Antibody side chains on the helical face of a Eubacterium thioredoxin family protein

The most distinctive feature of this site is an isoleucine in the last turn of a target helix. It is a greasy patch with acidic and basic residues close by, and in the starting model three side chains of the antibody's longest loop met on it. The target is a thioredoxin family protein from Eubacterium, possibly one domain of it.

Target sequence: MIKIIDCYTPWCVACKNTDVIMESIKDIYEKKVEIQKIDMDKHPEIAEKLGVRSVPAVFFIKNGEVQEAVYGVKLLEQYYEILEKLLVEENV

The binder was an antibody Fv, a heavy and a light variable domain, numbered sequentially along each chain.

Starting heavy and light chains: VH: EVQLVESGGVVVQPGGSLRLSCAASGFDFSKNKMSWVRQAPGKGLEWVSLIKKDGSETYYADSVKGRFTISRDNSKNSLYLQMSSLRAEDTALYYCASLYYEPSGKRPVLKVVWGKGTTVTVSS VL: DIQMTQSPSSLSASVGDRVTITCQASQVIDSLLNWYQQKPGKAPKLLIYDATRLQTGVPSRFSGSGSGTDFTFTISSLQPEDIATYYCQQFFDTPYTFGPGTKVDIK

Predicted structure:
């Protein structure tokens, strides 16, 4: 089970692209990933713990540890690369 | 064998109603988002509607919003399009389509199935 | 709604020619774009998904490139069986609009 922390704010235009990507990931990886969206304006304590200075920011957590972080607008292909790598390691 | 088979297309009068069906076989229908796509004679493809896997969300093109209702019954592997207040411009070949990504260990692979279509003619 | 345009609307080329079709989105759609081939009387066939990925069983003379708003579909060496209409479709946001299509013929 890979946990994904999707850090956003409601006024973040760039975060709309990440929202589309997260919906695709949710559909594709249904039982293998859990996505938690966190509003950084409402939860600044989480932003501090993760070191988030700007949004969008996406963290990939496996076994309670951050494995990867993606900052800014990235292509869906980059998210596939991360997840396929992390899921292969879990299955081997 | 993976298949989608549409049925229910007939000639109807303007203002009429019609229900299209799409039967799925050979794959796990409940894992797939489903769409209706239409093509008027001699024209291009037009996306009509989409329904999520569990039926929780439905989406429509502006041209059909309020007149068409998409639904599904996962226990029967069936997709439906209820059409009402039909107009001449709704005359088309109606396809059902299924798209989903499957993880592969390197990159998700798209799975796509189209039906053969069912013809709806709205004629006064 | 995201509008999709295609250019050209039709073309004629000789067997062996390189054919290029373009598709433009009215807003950024990442790489969430598919290319379909449709022959008369047949359902559309997926050739390219996610802008650049060749579908299984599709000949390597077909390719796609681009991201954002500008996308290109290429047939490196046109064959007689490639006579068809080609459509792009975006999957970024509903309605998942199609381009108007490009009819490809042999001279």
């Amino acid at each position: 089970m890979i946990k994904i922390i999707d850090c956003y704010t409601p006024w973040c235009v760039a975060c709309k692209n990440t929202d589309v990507i997260m919906e695709s990931i949710k559909d594709i990886y249904e039982k293998k990933v859990e996505i938690q969206k966190i509003d950084m304006d409402k939860h600044p304590e989480i932003a501090e713990k993760l070191g988030v200075r700007s949004v969008p920011a996406v963290f990939f957590i496996k076994n309670g540890e951050v494995q990867e972080a993606v900052y800014g607008v990235k292509l869906l292909e980059q998210y596939y690369e991360i997840l396929e790598k992390l899921l292969v390691e879990e299955n081997v | 064998e993976v298949q989608l088979v549409e049925s229910g297309g007939v000639v109807v009068q303007p203002g009429g109603s019609l229900r299209l069906s799409c039967a799925a076989s050979g794959f796990d229908f409940s894992k797939n988002k489903m769409s209706w796509v239409r093509q008027a004679p001699g024209k291009g493809l037009e996306w009509v509607s989409l329904i999520k896997k569990d039926g929780s969300e439905t989406y429509y093109a502006d041209s059909v919003k309020g007149r068409f209702t998409i639904s599904r019954d996962n226990s029967k592997n069936s997709l439906y399009l209820q059409m009402s207040s039909l107009r001449a411009e709704d005359t088309a070949l109606y396809y059902c389509a299924s798209l989903y990504y499957e993880p592969s260990g390197k990159r998700p692979v798209l799975k796509v199935v189209w039906g053969k279509g069912t013809t709806v003619t709205v004629s006064s | 709604d995201i509008q999709m345009t295609q250019s050209p609307s039709s073309l004629s080329a000789s067997v062996g020619d390189r054919v290029t079709i373009t598709c433009q989105a009215s807003q950024v759609i990442d790489s969430l774009l598919n290319w379909y081939q449709q022959k008369p009387g047949k359902a559309p066939k997926l050739l390219i998904y996610d802008a650049t990925r060749l579908q299984t069983g599709v000949p390597s003379r077909f390719s796609g490139s681009g991201s954002g708003t500008d996308f290109t579909f290429t047939i490196s060496s046109l064959q007689p069986e490639d006579i068809a209409t080609y459509y792009c479709q975006q999957f970024f946001d509903t309605p998942y609009t199609f381009g108007p299509g490009t009819k490809v013929d042999i001279k």

Everything below, structures and effects alike, comes from a structural model: the effects are plausible predictions that no experiment has checked.

The isoleucine is target Ile28. In the starting model, heavy Tyr101, Pro103 and Pro108, all in CDR-H3, lay against it. Heavy Arg107 and light Arg53 formed salt bridges with target Glu77 on a second helix, while heavy Lys33, Lys52 and Lys53 paired with acidic residues around the first. Light Phe92 and Asp30 covered target Val20 and Leu75. Each candidate below carried one substitution and was compared with the template, the best design up to that point.

1. The first candidate carried heavy p.Pro108Val, in CDR-H3. The predicted effect was negative, and the starting design remained the template. Pro108 had packed against target Ile28, Tyr29, Tyr80 and Glu84, a broad contact bridging both helices. With valine, the model gave no reliable placement, so the new contacts are unknown. Valine is also hydrophobic, so the loss of greasy character cannot be the reason, and the contacts do not supply another.

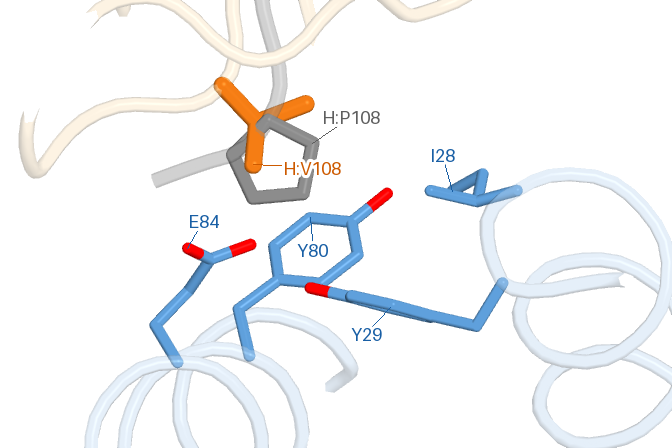
Heavy p.Pro108Val laid onto the earlier design's pose, with the old side chain gray, the new one orange and target Ile28, Tyr29, Tyr80 and Glu84 blue. These views use one predicted model apiece and draw its polar contacts as dashes; the text counts only contacts that most of the models share.

2. The next substitution was heavy p.Lys53Arg, in CDR-H2. It was disfavored by the calculation, and the template did not change. Lys53 had formed a salt bridge with target Glu30, packed against target Asp27 and hydrogen-bonded to that residue's backbone. Arginine keeps the positive charge these acidic neighbors should welcome, yet its position could not be modelled with confidence. Its larger head group may have fitted less well, but the contacts leave this open.

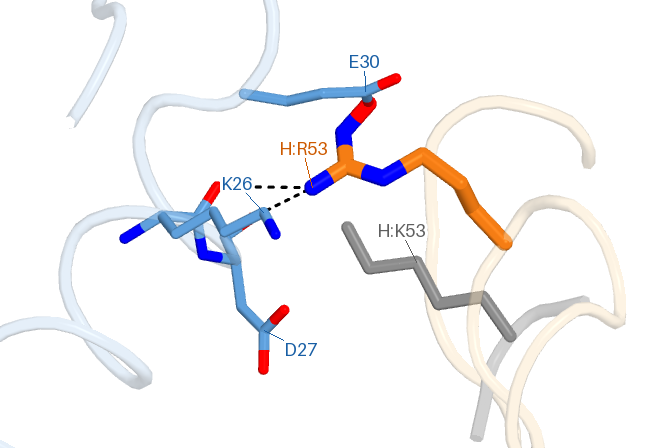
Heavy p.Lys53Arg beside target Lys26, Asp27 and Glu30.

3. Light p.Phe92Leu, in CDR-L3, followed. It was predicted to weaken binding, and the template was retained. Phe92 had packed on target Val20, on the first helix. No dependable pose emerged for the leucine version. Leucine is still hydrophobic but lacks the flat aromatic ring, and that missing surface is a possible reason for the drop.

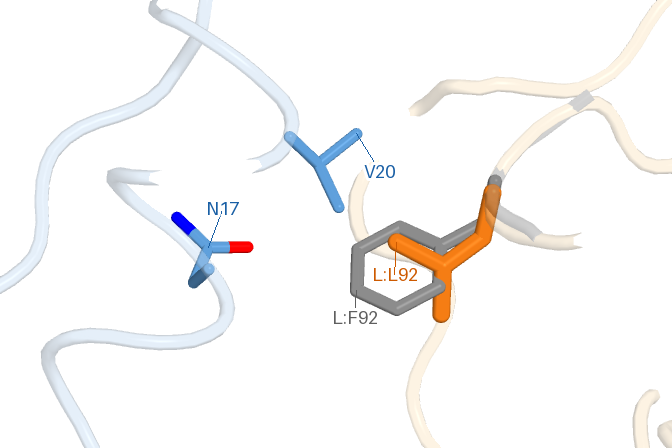
Light p.Phe92Leu laid onto the earlier design's pose, near target Asn17 and Val20.

4. Heavy p.Arg107Leu was tried next, in CDR-H3. The modelled interaction got weaker, so the template stood. Arg107 had formed a salt bridge with target Glu77 and packed on target Glu77 and Tyr80. The leucine candidate's own arrangement was too uncertain to read. Leucine has no charge to offer an acidic residue, which probably counted against it.

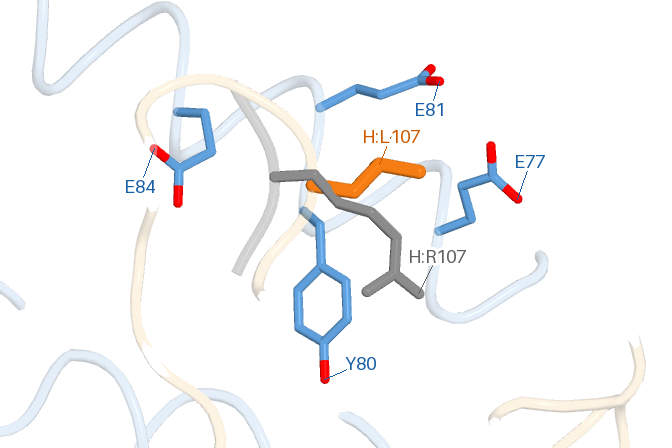
Heavy p.Arg107Leu facing target Glu77, Tyr80, Glu81 and Glu84.

5. At the same position, heavy p.Arg107Phe was the next candidate. Its predicted effect was likewise negative, and arginine stayed in the template. The contacts at stake were the same: the salt bridge with target Glu77 and the packing on Glu77 and Tyr80. Again the model reached no trustworthy pose. Phenylalanine offers a ring to target Tyr80 but, like leucine, no charge for Glu77, a likely shortcoming.

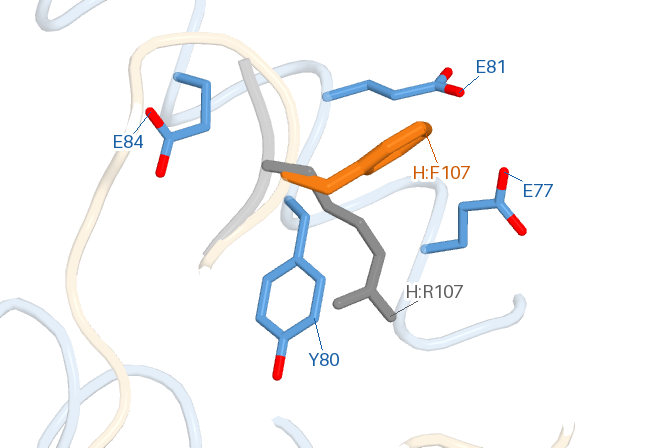
Heavy p.Arg107Phe facing target Glu77, Tyr80, Glu81 and Glu84.

6. Light p.Asp30Asn, in CDR-L1, changed an acid to its neutral amide. It was predicted to strengthen binding by a large margin and became the new template. Asp30 had packed on target Leu75 and hydrogen-bonded to the backbone of target Leu76. Asn30 kept both contacts and added hydrogen bonds to target Asn17 and to the backbone of target Lys74. Elsewhere, light Asp50 now packed on target Leu76 and light Phe92 on target Lys16. A neutral amide can hydrogen-bond more flexibly than a carboxylate, which probably suited this polar spot.

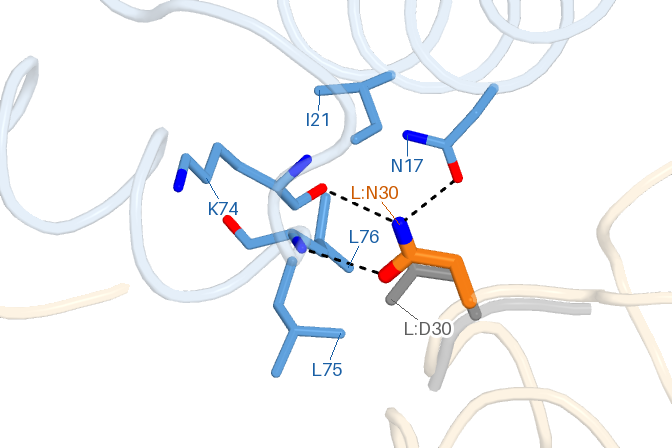
Light p.Asp30Asn among target Asn17, Ile21, Lys74, Leu75 and Leu76.

7. Heavy p.Tyr101Leu, in CDR-H3, was built on that template. It was strongly disfavored by the calculation, and Tyr101 was kept. The tyrosine had packed on target Ile28; for the leucine, no contacts could be assigned with confidence. Leucine would suit a greasy neighbor, but it is smaller and not aromatic, so lost ring surface may explain the result.

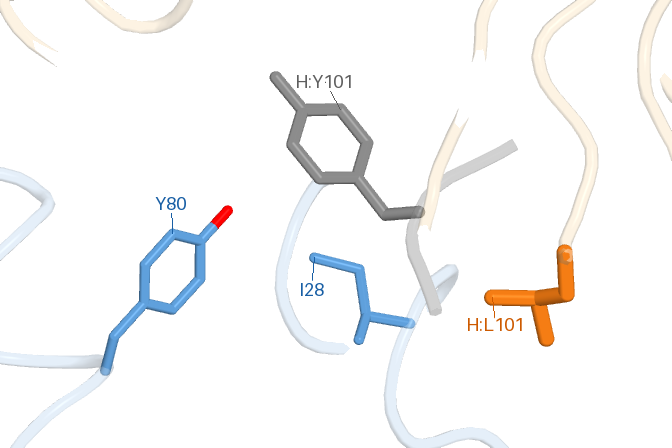
Heavy p.Tyr101Leu laid onto the earlier design's pose, near target Ile28 and Tyr80.

8. Light p.Phe92Leu was then tested again, now alongside light Asn30. It was predicted to destabilize the complex severely, and the template was unchanged. Phe92 had packed on target Lys16, Asn17 and Val20; Leu92 still touched Lys16 and Asn17 but no longer Val20. Light Asn30 gained packing on target Asn17, while three other contacts disappeared: heavy Lys33 with target Asp27, the backbone hydrogen bond of heavy Lys106 to target Glu84, and light Leu32 on target Leu76. The smaller, non-aromatic side chain probably covered the helix less well.

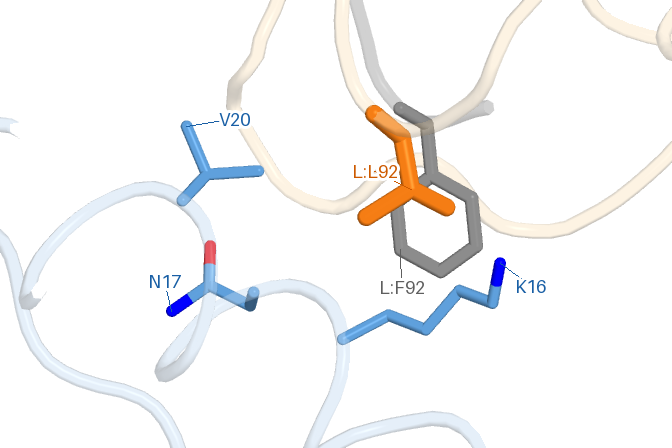
Light p.Phe92Leu at target Lys16, Asn17 and Val20, with the old binder laid onto the new pose.

9. Heavy p.Arg107Lys kept the positive charge in CDR-H3. Even so, the modelled interaction became weaker, and the template still carried arginine. Arg107 had held a salt bridge with target Glu77. Lys107 kept it, added another with target Glu81 and packed on Glu77, Tyr80 and Glu81. Other contacts vanished: the heavy Lys52 salt bridge with target Glu23, the heavy Lys106 backbone hydrogen bond to target Glu84, and light Asp50 on target Leu76. The local contacts alone would not have foretold a loss; those distant changes may have contributed.

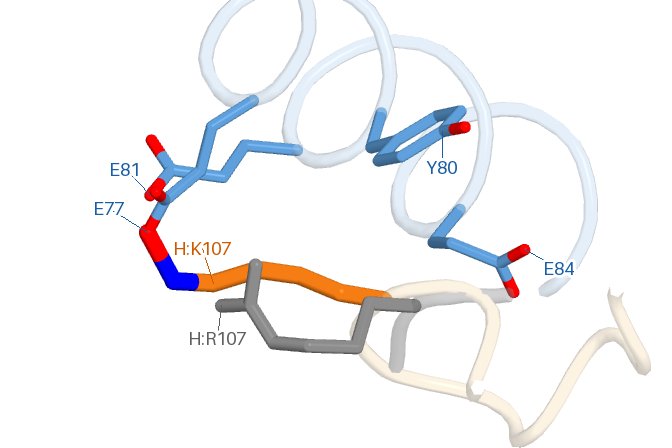
Heavy p.Arg107Lys facing target Glu77, Tyr80, Glu81 and Glu84.

10. Heavy p.Tyr101Trp enlarged the aromatic side chain beside target Ile28. The predicted effect was strongly negative, and tyrosine remained in the template. Tyr101 had packed on Ile28, whereas the tryptophan candidate yielded no pose firm enough to interpret. As tryptophan is aromatic too, a ring alone was evidently not sufficient; its extra bulk may have been the difficulty.

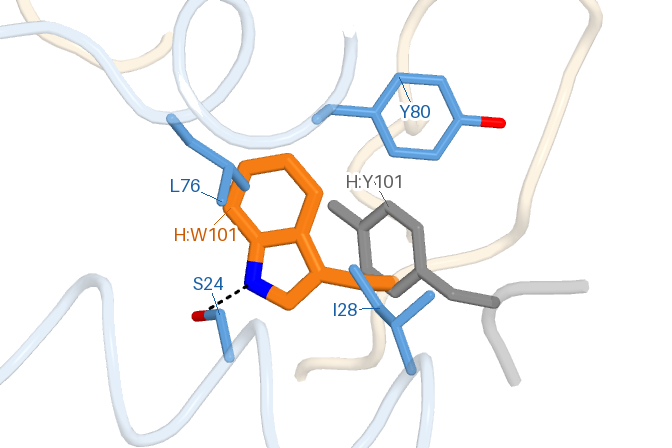
Heavy p.Tyr101Trp near target Ser24, Ile28, Leu76 and Tyr80.

11. Heavy p.Pro108Val returned on the template with light Asn30. It was predicted to weaken binding greatly, so Pro108 was retained. The proline now packed on target Ile28 and Tyr80, and once more valine's placement could not be trusted. Both residues are hydrophobic, so polarity does not account for the result, and the contacts do not say what does.

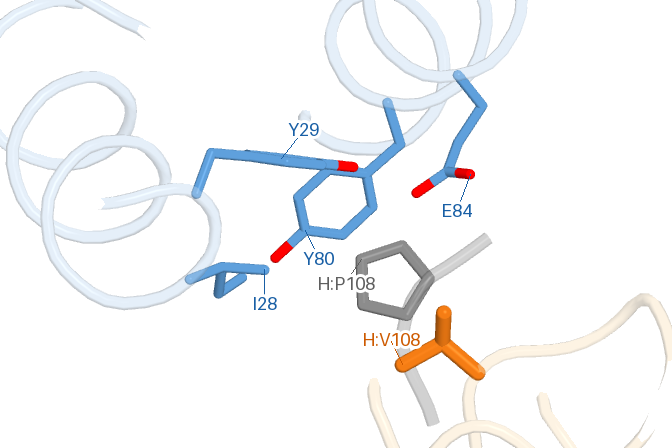
Heavy p.Pro108Val laid onto the earlier design's pose, near target Ile28, Tyr29, Tyr80 and Glu84.

12. Heavy p.Pro103Tyr put an aromatic residue into CDR-H3. It was favored by the calculation, a clear gain, and the candidate became the template. Pro103 had packed on target Ile28 and Tyr29; Tyr103 kept both and reached target Lys32. Heavy Arg107 also gained a salt bridge with target Glu84, and light Asn30 packed on target Ile21. Against this, heavy Lys33 and Lys53 lost their salt bridges with target Asp27 and Glu30, and heavy Lys106 its backbone hydrogen bond to Glu84. The larger aromatic surface plausibly outweighed those losses.

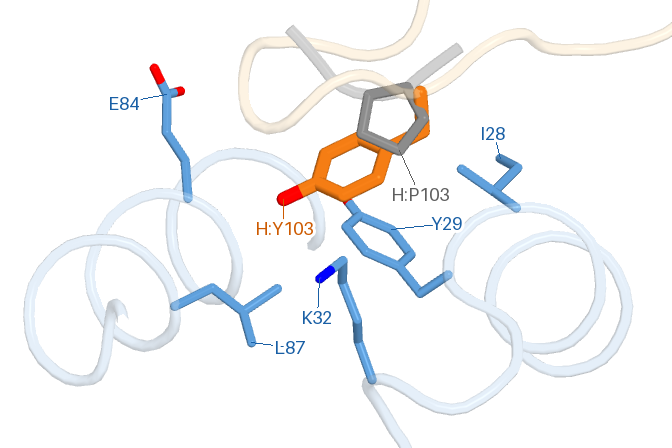
Heavy p.Pro103Tyr among target Ile28, Tyr29, Lys32, Glu84 and Leu87.

13. Heavy p.Arg107Tyr came next, on the template with Tyr103. It was predicted to destabilize the complex by a wide margin, and the template was left as it was. Arg107 had formed salt bridges with target Glu77 and Glu84 and packed on target Tyr80. Tyr107 packed on Glu77 and Tyr80 but made neither salt bridge, and heavy Tyr103 lost its packing on target Ile28. The missing positive charge is the likeliest reason.

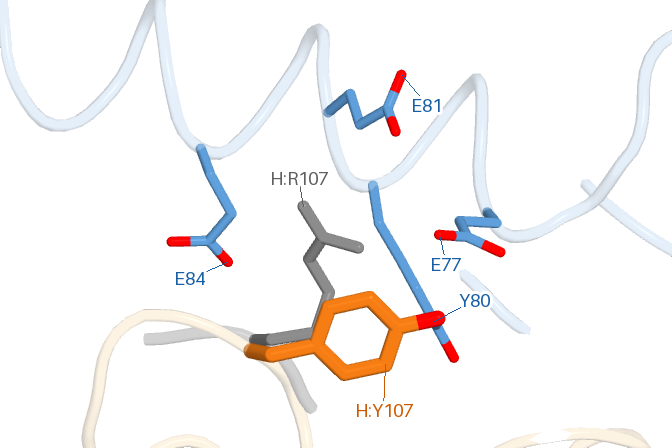
Heavy p.Arg107Tyr facing target Glu77, Tyr80, Glu81 and Glu84.

14. Light p.Phe92Leu was examined on this template as well. The modelled interaction got much weaker, and Phe92 stayed. The phenylalanine had packed on target Asn17 and Val20; the leucine held only Val20, and light Ser67 lost its packing on target Leu75. As before, the smaller, ringless side chain probably left part of the helix uncovered.

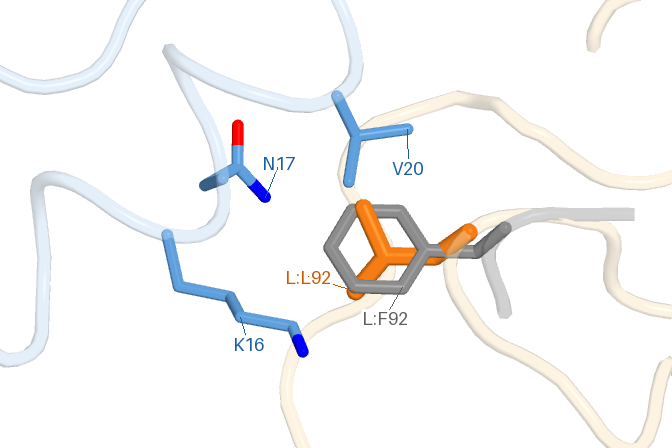
Light p.Phe92Leu near target Lys16, Asn17 and Val20.

15. Light p.Arg53Phe, in CDR-L2, exchanged a charged side chain for an aromatic one. Its predicted effect was negative, and the template was preserved. Arg53 had formed a salt bridge with target Glu77. Phe53 merely packed against that residue, and heavy Arg107 lost its salt bridge with target Glu84. An uncharged ring is probably a poor exchange for a positive charge beside a glutamate.

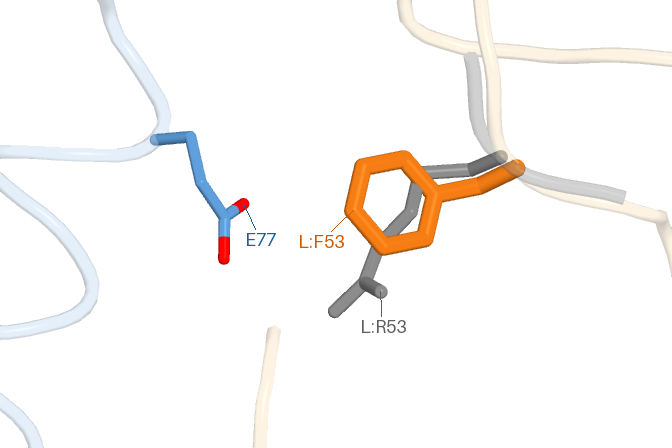
Light p.Arg53Phe beside target Glu77.

16. Heavy p.Pro108Ile placed a larger hydrophobic residue in CDR-H3. The calculation disfavored it heavily, leaving proline in the template. Pro108 had packed on target Ile28, Tyr29 and Tyr80, and the isoleucine gave no pose that could be relied on. Greasiness was again preserved without benefit, and the reason cannot be read from the contacts.

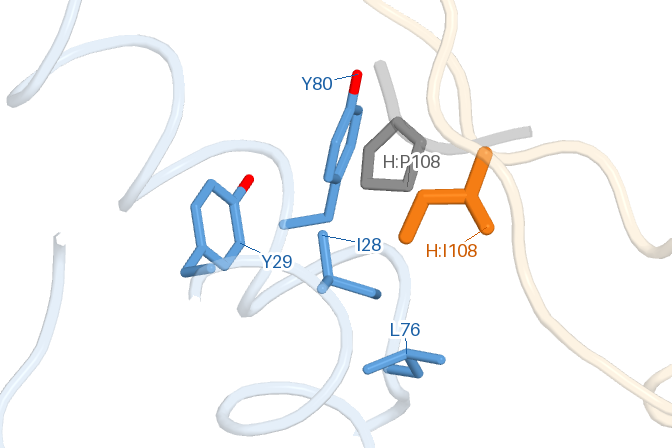
Heavy p.Pro108Ile near target Ile28, Tyr29, Leu76 and Tyr80.

17. Light p.Leu32Tyr, in CDR-L1, introduced a ring with a hydroxyl group. It was predicted to strengthen binding, a clear step, and the candidate became the template. Leu32 had made only marginal contact with target Val20, Ile21 and Leu76. Tyr32 packed properly on all three and hydrogen-bonded to target Ser24. Lost were heavy Arg107's salt bridge with target Glu84, light Asn30's packing on Ile21 and light Ser67's on Leu75. A larger side chain, both aromatic and polar, probably matched this mixed surface better.

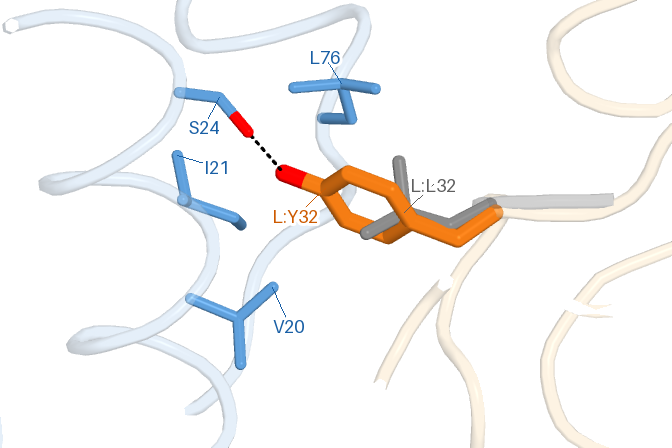
Light p.Leu32Tyr among target Val20, Ile21, Ser24 and Leu76.

The best design overall was this last template, which combined light Asn30, heavy Tyr103 and light Tyr32. It was predicted to be far better than the starting design, with a confidently modelled interface.

Final heavy and light chains: VH: EVQLVESGGVVVQPGGSLRLSCAASGFDFSKNKMSWVRQAPGKGLEWVSLIKKDGSETYYADSVKGRFTISRDNSKNSLYLQMSSLRAEDTALYYCASLYYEYSGKRPVLKVVWGKGTTVTVSS VL: DIQMTQSPSSLSASVGDRVTITCQASQVINSYLNWYQQKPGKAPKLLIYDATRLQTGVPSRFSGSGSGTDFTFTISSLQPEDIATYYCQQFFDTPYTFGPGTKVDIK

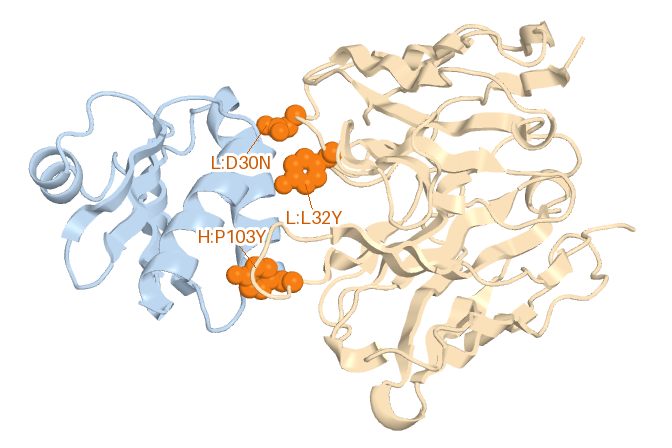
The whole final complex, target pale blue and binder pale orange, with the side chains that differ from the start as orange spheres.

What this target wants from a binder, as far as the predictions go, is aromatic cover over the greasy helix positions and positive charge toward the acidic ones. Around target Ile28 and Tyr29, they favor tyrosine at heavy 101 and 103 and proline at heavy 108. Leucine and tryptophan both fared badly at 101, as did valine and isoleucine at 108, so hydrophobicity alone is not a safe guide there.

Opposite target Glu77, the predictions favor arginine at heavy 107 and light 53. Uncharged replacements are best avoided at both, and lysine at heavy 107 also fell short despite keeping its charge. Along target Lys16, Asn17 and Val20, phenylalanine at light 92 was preferred to leucine on three successive templates. Nearby, light 30 favors a neutral, hydrogen-bonding asparagine over aspartate, and light 32 a tyrosine that can both pack and hydrogen-bond.

The heavy-chain lysines facing target Asp27 and Glu30 are less certain. Arginine at heavy 53 was disfavored at the outset, yet the design later improved while losing salt bridges there, and the final interface did not depend on them.